# Reshaping a Minibinder Against a HigA Antidote Protein

Let's begin with an arginine. It sat on a helix of our target, an addiction module antidote protein of the HigA family from Gammaproteobacteria, and offered a binder both a positive charge to pair with and a long side chain to lean against. Nothing here was tested at the bench: the structures and every effect on binding were predicted by a model.

The target: MACMHPGKVLLQQYLAPLKLSQNKLARAIKVPPRRINEIVHAKRAVTADTATRLAIYFGGSATYWMHLQAEYDIEKVRKTITIQLSTIPSPLHATPELIDDGKKLPHPTPTNNIKNRIMR

The starting minibinder, 72 residues long: SRLAREIARMWRLLDRMFDMLDSGLLSPREQANLEERMDEINLELTERIVELDARAASGGEEEEEEEEEEEQ

Backbone model:
């Protein structure tokens, strides 16, 4: 699974189709140009402040950008400390099916709520 | 690949230009001139990254073939 850094999404799905430079975007949403450059280069996370500004400028919701960042961060953790994670017990699920790789969660509420609010 | 090296070079150039902006040593006019140059580089960089990703997506095996210039 390729979890795209939100900066790559910004570059490929917004800046490139609109022929919009990083610096022009930064000026339009009133942030330092280096912030956008570092986000596009995957050196800086998208924060709630930046996500809000992007949502105002491009439309949509700030939580869309925050969701992309969260998924990227989680995948990075899984890849970085896989062995350590495998030693964590899962007492709320009797089966290993829910331990890893997007298996069933103990309570699906957060995922359902977020998806309903973002993608509706 | 040659395209990947050009992209890396452009990233490094932008890093140096950002260091100049962050230095606080530029007059407002110098700052505007540098930002204009950076706009040009950013647009070119965007086009090259899209080109690189398009080559990987549409011709994955062909992309590897194109990089064998070193084997020649």
């Amino acid at each position: 699974m390729a979890c795209m850094h939100p900066g790559k999404v910004l570059l490929q799905q917004y800046l490139a189709p609109l022929k919009l430079s990083q610096n022009k975007l930064a000026r339009a949403i009133k942030v330092p140009p280096r912030r956008i450059n570092e986000i596009v280069h995957a050196k800086r996370a998208v924060t709630a402040d930046t996500a809000t500004r992007l949502a105002i400028y491009f439309g949509g919701s700030a939580t869309y950008w925050m969701h992309l960042q969260a998924e990227y961060d989680i995948e990075k953790v899984r890849k970085t400390i896989t062995i350590q994670l495998s030693t964590i017990p899962s007492p709320l699920h009797a089966t290993p099916e829910l331990i890893d790789d997007g298996k069933k969660l103990p309570h699906p509420t957060p995922t359902n709520n977020i998806k309903n609010r973002i993608m509706r | 690949s040659r395209l990947a090296r050009e992209i890396a070079r452009m990233w490094r150039l932008l890093d140096r230009m950002f260091d100049m902006l962050d230095s606080g040593l530029l007059s407002p006019r110098e700052q505007a001139n540098l930002e204009e140059r950076m706009d040009e580089i950013n647009l070119e960089l965007t086009e090259r990254i899209v080109e690189l990703d398009a080559r990987a997506a549409s011709g994955g095996e062909e992309e590897e073939e194109e990089e064998e210039e070193e084997e020649q």

That arginine was the target's Arg34. From the binder's first helix, Asp19 and Asp22 formed salt bridges with it and Phe18 rested against it. The binder's second helix ran past the target's Ser21, Gln22 and Asn23 and on toward Leu11 and Lys8. Each variant was made from the running best, initially this design.

## 1. Phe18 to Trp, Glu35 to Lys, Thr46 to Leu

Incorporating these substitutions was predicted to reduce affinity, so the starting design stayed. Binder Phe18 had rested on the target's Pro33, Arg34 and Asn37, Glu35 had grazed target Asn23 and Arg27, and Thr46 had met target Leu11 and Ala16. The variant could not be placed reliably, and no single substitution could be blamed.

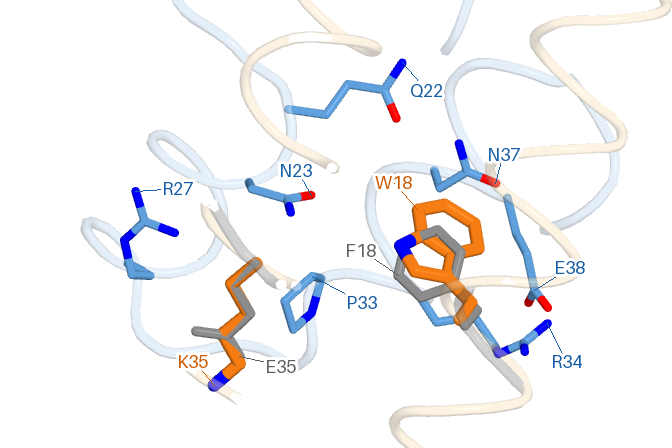
Phe18 to Trp and Glu35 to Lys, overlaid on the earlier pose near target Asn23, Arg27, Pro33 and Arg34, with old side chains gray, new ones orange and target residues blue. These views use one predicted model apiece and draw its polar contacts as dashes; the text follows the consensus of the predictions, so the two can differ.

## 2. Asp22 to Glu, Ala32 to Glu, Glu35 to His

The modelled interaction gained a great deal of strength, and this variant became the running best. Binder Glu22 kept the salt bridge to target Arg34. On the second helix, Glu32 paired with target Arg27, where alanine had made no lasting contact. His35 hydrogen-bonded to target Asn23 and lay against both it and Arg27, which the old glutamate had only brushed.

Binder Met38 also settled against target Asn23 and Pro33, while binder Trp11 lost some packing. Fuller engagement around Asn23 plausibly helped, but the substitutions shared the credit.

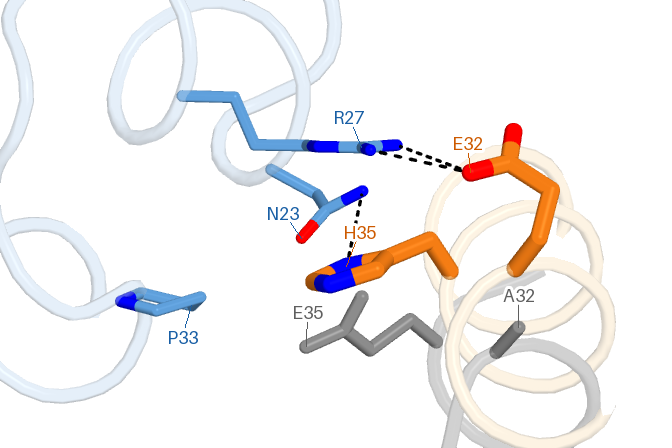
Glu35 to His and Ala32 to Glu beside target Asn23, Arg27 and Pro33.

## 3. Glu22 to Asp, Leu43 to Val, Ile49 to Val

There was reason to expect that these substitutions made binding much weaker, and they were dropped. Each removed a carbon from a binder side chain. Asp22 scarcely reached target Arg34, Val43 lost leucine's contact with target Lys19 and Ser21, and Val49 fell short of target Leu11. Lost reach was a likely explanation.

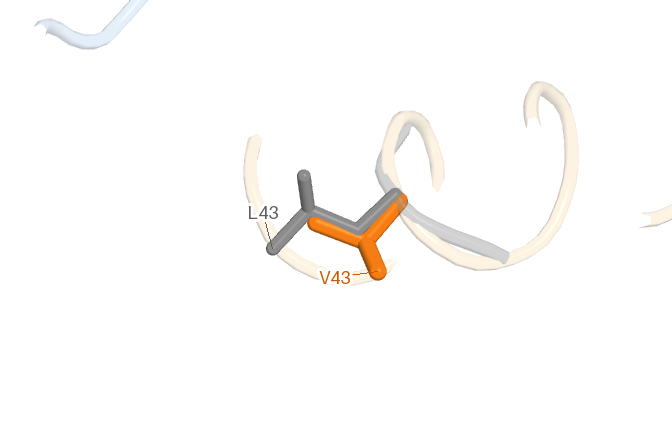
Leu43 to Val, with the old binder overlaid on the new pose.

## 4. Asn42 to Glu, Leu45 to Ile, Asp53 to Gly

Incorporating this set was predicted to reduce affinity sharply. On the binder's second helix, Glu42 preserved asparagine's hydrogen bonds to the backbone of target Gln22 and Asn23, and Ile45 gave up only marginal contacts. Gly53, however, lost aspartate's salt bridge to target Lys8 and hydrogen bond to Gln12. Glycine also tends to loosen helices, so it was a reasonable suspect, though never tested alone.

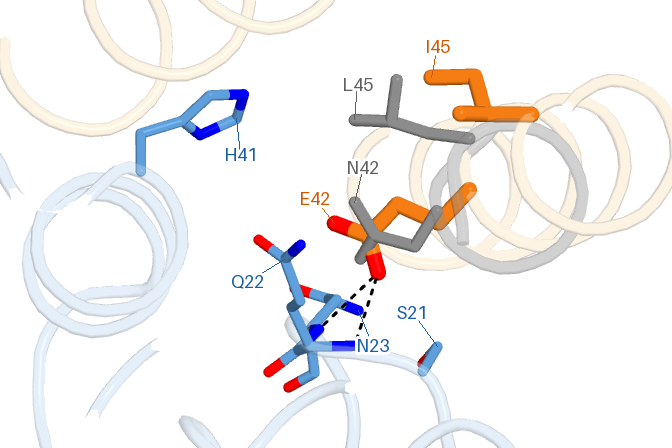
Asn42 to Glu and Leu45 to Ile near target Ser21, Gln22, Asn23 and His41.

## 5. Phe18 to Trp

The computed interaction of this variant lost much strength against the running best. Phenylalanine, on the binder's first helix, had fitted against target Pro33, Arg34 and Asn37; with tryptophan, no dependable arrangement emerged. Here the substitution stood alone, suggesting that the double ring was too bulky for that patch.

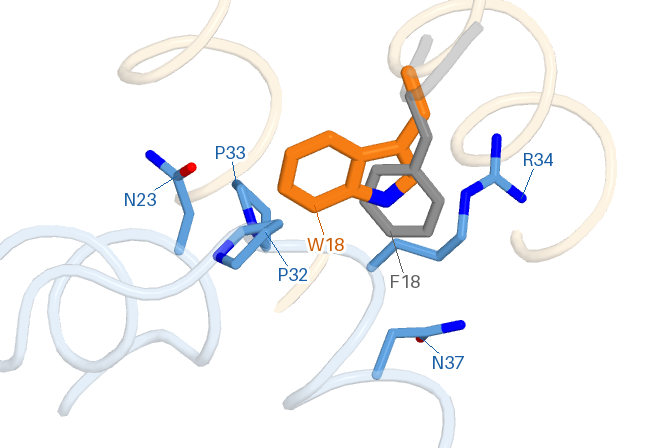
Phe18 to Trp, overlaid on the earlier pose beside target Pro33, Arg34 and Asn37.

## 6. Met38 to Leu

There was reason to expect far weaker binding from this substitution. Methionine had stretched from the binder's second helix to target Asn23 and Pro33, whereas the shorter, branched leucine held neither. Binder Asn42, a turn away, also lost its hydrogen bonds to the target backbone, so the cost may have come from unsettling a neighbor.

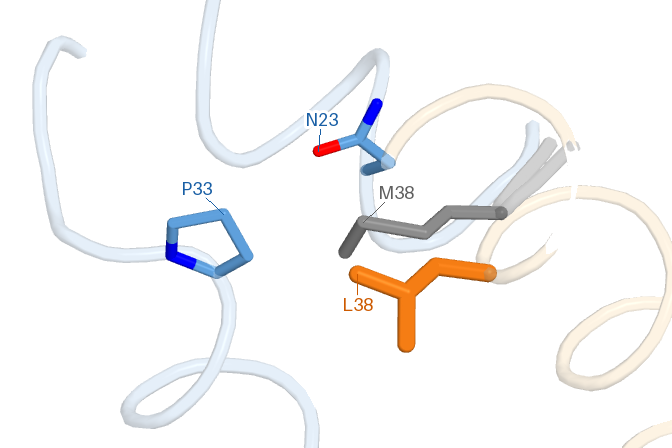
Met38 to Leu beside target Asn23 and Pro33.

## 7. Asp19 to Trp, Glu22 to Tyr, His35 to Tyr

Incorporating these aromatic residues was predicted to lower affinity greatly. The binder gave up acids that had paired with target Arg34, along with the histidine that had bonded to target Asn23. No trustworthy complex resulted. Presumably, large neutral rings were poor replacements for those charged and polar partners.

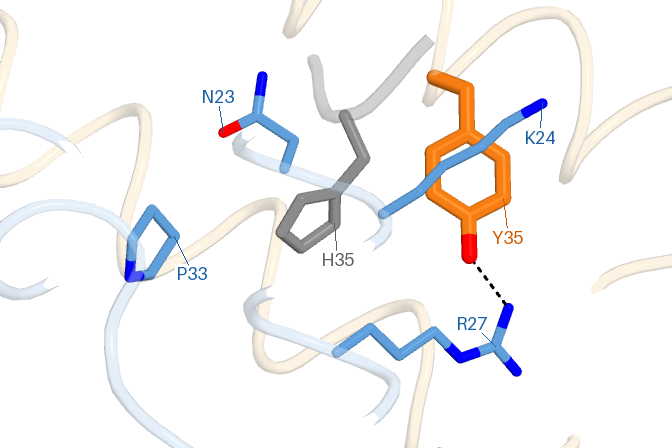
His35 to Tyr near target Asn23, Lys24, Arg27 and Pro33.

## 8. Trp11 to Gln, Glu22 to Tyr, His35 to Tyr

This variant's modelled interaction fell far below that of the running best. Binder Asp19 was spared this time, but Trp11, which had leaned on target His41, was replaced along with the side chains at 22 and 35 that had held target Arg34 and Asn23. Placement was again uncertain. The tyrosines shared with the previous variant might have been a common cause.

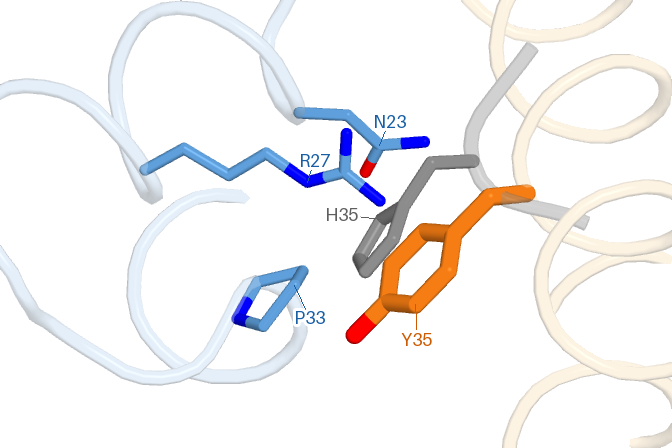
His35 to Tyr near target Asn23, Arg27 and Pro33.

## 9. Trp11 to Val, Asp19 to Tyr, Glu22 to Arg

There was reason to expect that these first-helix substitutions weakened binding severely. Valine removed the ring that had met target His41, and the replaced acids facing target Arg34 became a neutral residue and a positive one. Charge repulsion was plausible, although the structure was too uncertain to show it.

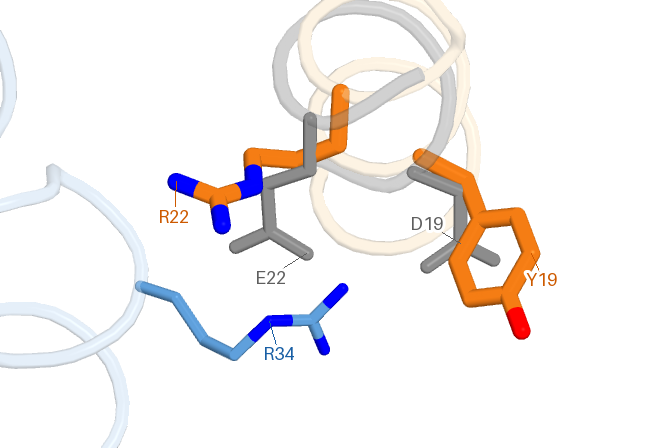
Asp19 to Tyr and Glu22 to Arg, overlaid on the earlier pose beside target Arg34.

## 10. His35 to Glu

Restoring the original glutamate was predicted to reduce affinity substantially. Binder Glu35 formed a salt bridge with target Arg27, but histidine's hydrogen bonds to target Asn23 disappeared, binder Glu32 lost its own bridge to Arg27, and the binder shifted. The new charge pair apparently just displaced an existing one. This single substitution showed that His35 mattered to the running best.

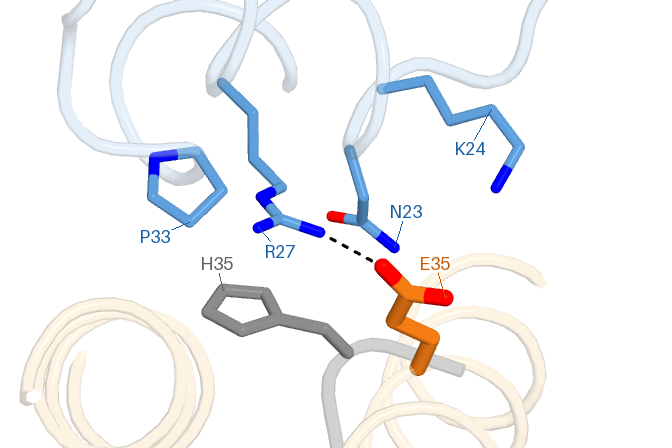
His35 to Glu among target Asn23, Lys24, Arg27 and Pro33.

## 11. Asp15 to Glu, Glu22 to Asp, Leu43 to Gly

The predicted interaction lost considerable strength against the running best. There, binder Asp15 had formed a salt bridge with target Arg34, which the longer Glu15 only skimmed. Gly43 had no side chain to offer target Lys19 and Ser21, and binder His35 lost part of its hold. Asp22 kept its salt bridge this time, so shortening that acid did not always break the pair.

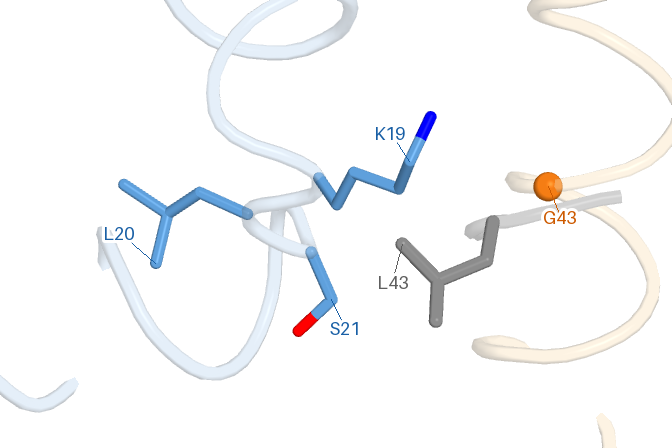
Leu43 to Gly beside target Lys19, Leu20 and Ser21.

## 12. Trp11 to Ser, Asp15 to Glu, Phe18 to Val

There was reason to expect much weaker binding from this combination. Binder Ser11 traded tryptophan's packing for a hydrogen bond to target His41. Glu15 again missed the salt bridge to target Arg34, and Val18 hardly reached target Pro33 and Arg34. The first helix seemed to have surrendered more than a new hydrogen bond could repay.

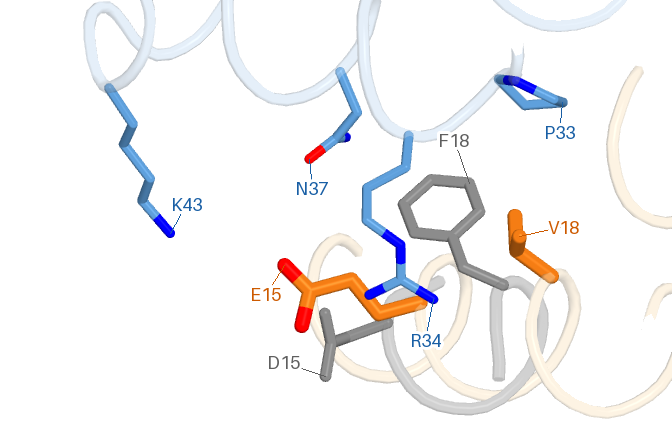
Phe18 to Val and Asp15 to Glu near target Pro33, Arg34, Asn37 and Lys43.

## 13. Asn42 to His

Incorporating histidine here was predicted to cut affinity steeply. Binder Asn42 had nestled against target Ser21 and Gln22 and hydrogen-bonded to the backbone of Gln22 and Asn23. The variant had no convincing placement. A backbone cannot easily move aside, so the ring may not have fitted where the small amide had.

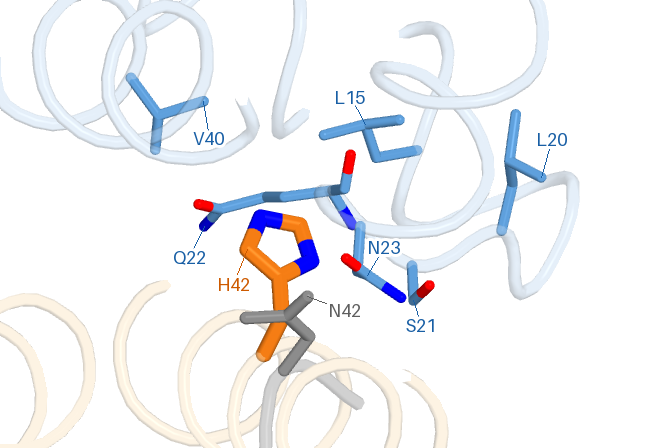
Asn42 to His, overlaid on the earlier pose near target Ser21, Gln22 and Asn23.

## 14. Glu22 to Trp, His35 to Gln, Asp39 to Trp

The computed interaction was far weaker than that of the running best. Binder Asp39 had hydrogen-bonded to target Ser21 and Asn23, while Glu22 and His35 had engaged target Arg34 and Asn23, respectively. The new contacts could not be established, but tryptophan might well have crowded these polar sites.

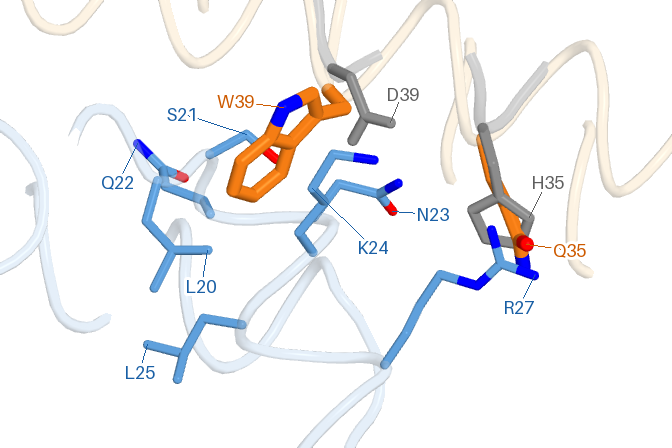
Asp39 to Trp and His35 to Gln, overlaid on the earlier pose near target Ser21, Asn23, Lys24 and Arg27.

## 15. Met38 to Gln, Leu43 to Ala, Leu45 to Lys

There was reason to expect that these substitutions made binding far weaker. Binder Met38 had touched target Asn23 and Pro33, Leu43 had covered target Lys19 and Ser21, and Leu45 had made only glancing contact. All three changes made the second helix less hydrophobic, a possible cause, though no reliable complex was available to check.

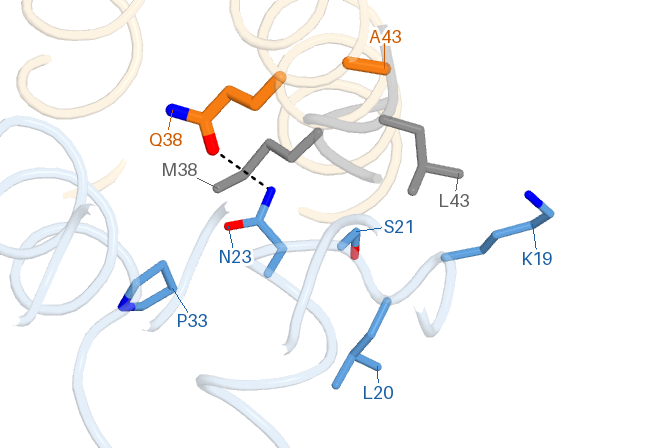
Met38 to Gln and Leu43 to Ala near target Lys19, Ser21, Asn23 and Pro33.

## 16. Phe18 to Leu

Incorporating leucine was predicted to boost affinity, and this variant became the running best. Binder Leu18 met the same target residues as phenylalanine: Pro33, Arg34 and Asn37. Elsewhere, binder Trp11, Glu22 and Leu43 gained packing against target Val40, Arg34 and Leu20, respectively, while binder Met38 let go of target Asn23 and Pro33. Leucine may have been large enough to fill the patch yet small enough to let the helices settle.

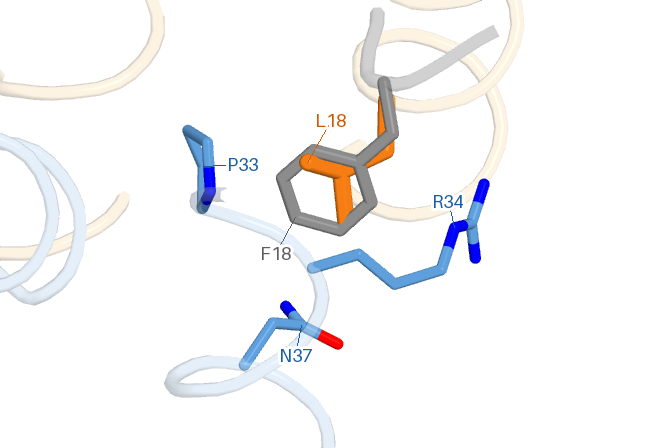
Phe18 to Leu against target Pro33, Arg34 and Asn37.

## 17. Leu45 to Tyr

The modelled interaction lost a great deal of strength against the new running best, so leucine stayed. Binder Leu45 had merely brushed target Gln22, whereas Tyr45 lay against target His41 and hydrogen-bonded to it. Binder Trp11 lost its contact with target Val40, but the contacts did not explain so large a decline.

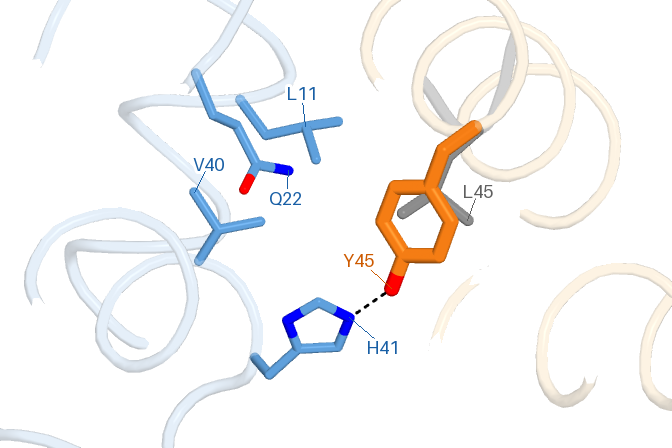
Leu45 to Tyr near target Leu11, Gln22, Val40 and His41.

## What this target wanted from a binder

The overall best was variant 16, carrying Phe18 to Leu, Asp22 to Glu, Ala32 to Glu and Glu35 to His. Its interface was modelled with confidence, and its predicted binding was far stronger than at the start.

Its sequence: SRLAREIARMWRLLDRMLDMLESGLLSPREQENLHERMDEINLELTERIVELDARAASGGEEEEEEEEEEEQ

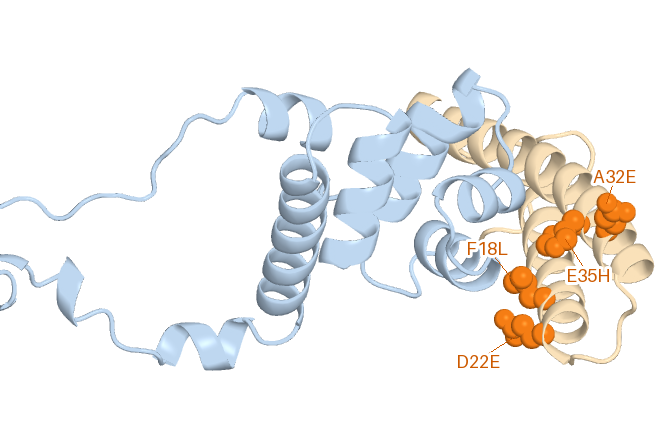
The final complex, with the target pale blue, the binder pale orange and side chains that differ from the start as orange spheres.

On the binder's first helix, the predictions favored acids around target Arg34, namely Asp15, Asp19 and Glu22. They also favored a medium-sized hydrophobic residue at position 18, where leucine beat phenylalanine and tryptophan fared far worse. Trp11 covered target Asn37, Val40 and His41, though it was never changed alone.

On the second helix, they favored precise polar partners for the target's Ser21 to Asn23 stretch: His35, Asp39 and Asn42, with single substitutions supporting His35 and Asn42. Farther along, Leu43 lay over target Lys19 to Ser21, Thr46 and Ile49 met target Leu11, and Asp53 held target Lys8 and Gln12. Met38 was preferred to leucine, although neither it nor Glu32 kept a steady contact in the final complex.

The predictions disfavored rings at binder positions 42 and 45, along with combinations that removed the acids facing target Arg34 or trimmed binder Leu43. Above all, they favored preserving the existing network: a new salt bridge or hydrogen bond was no guarantee of stronger predicted binding.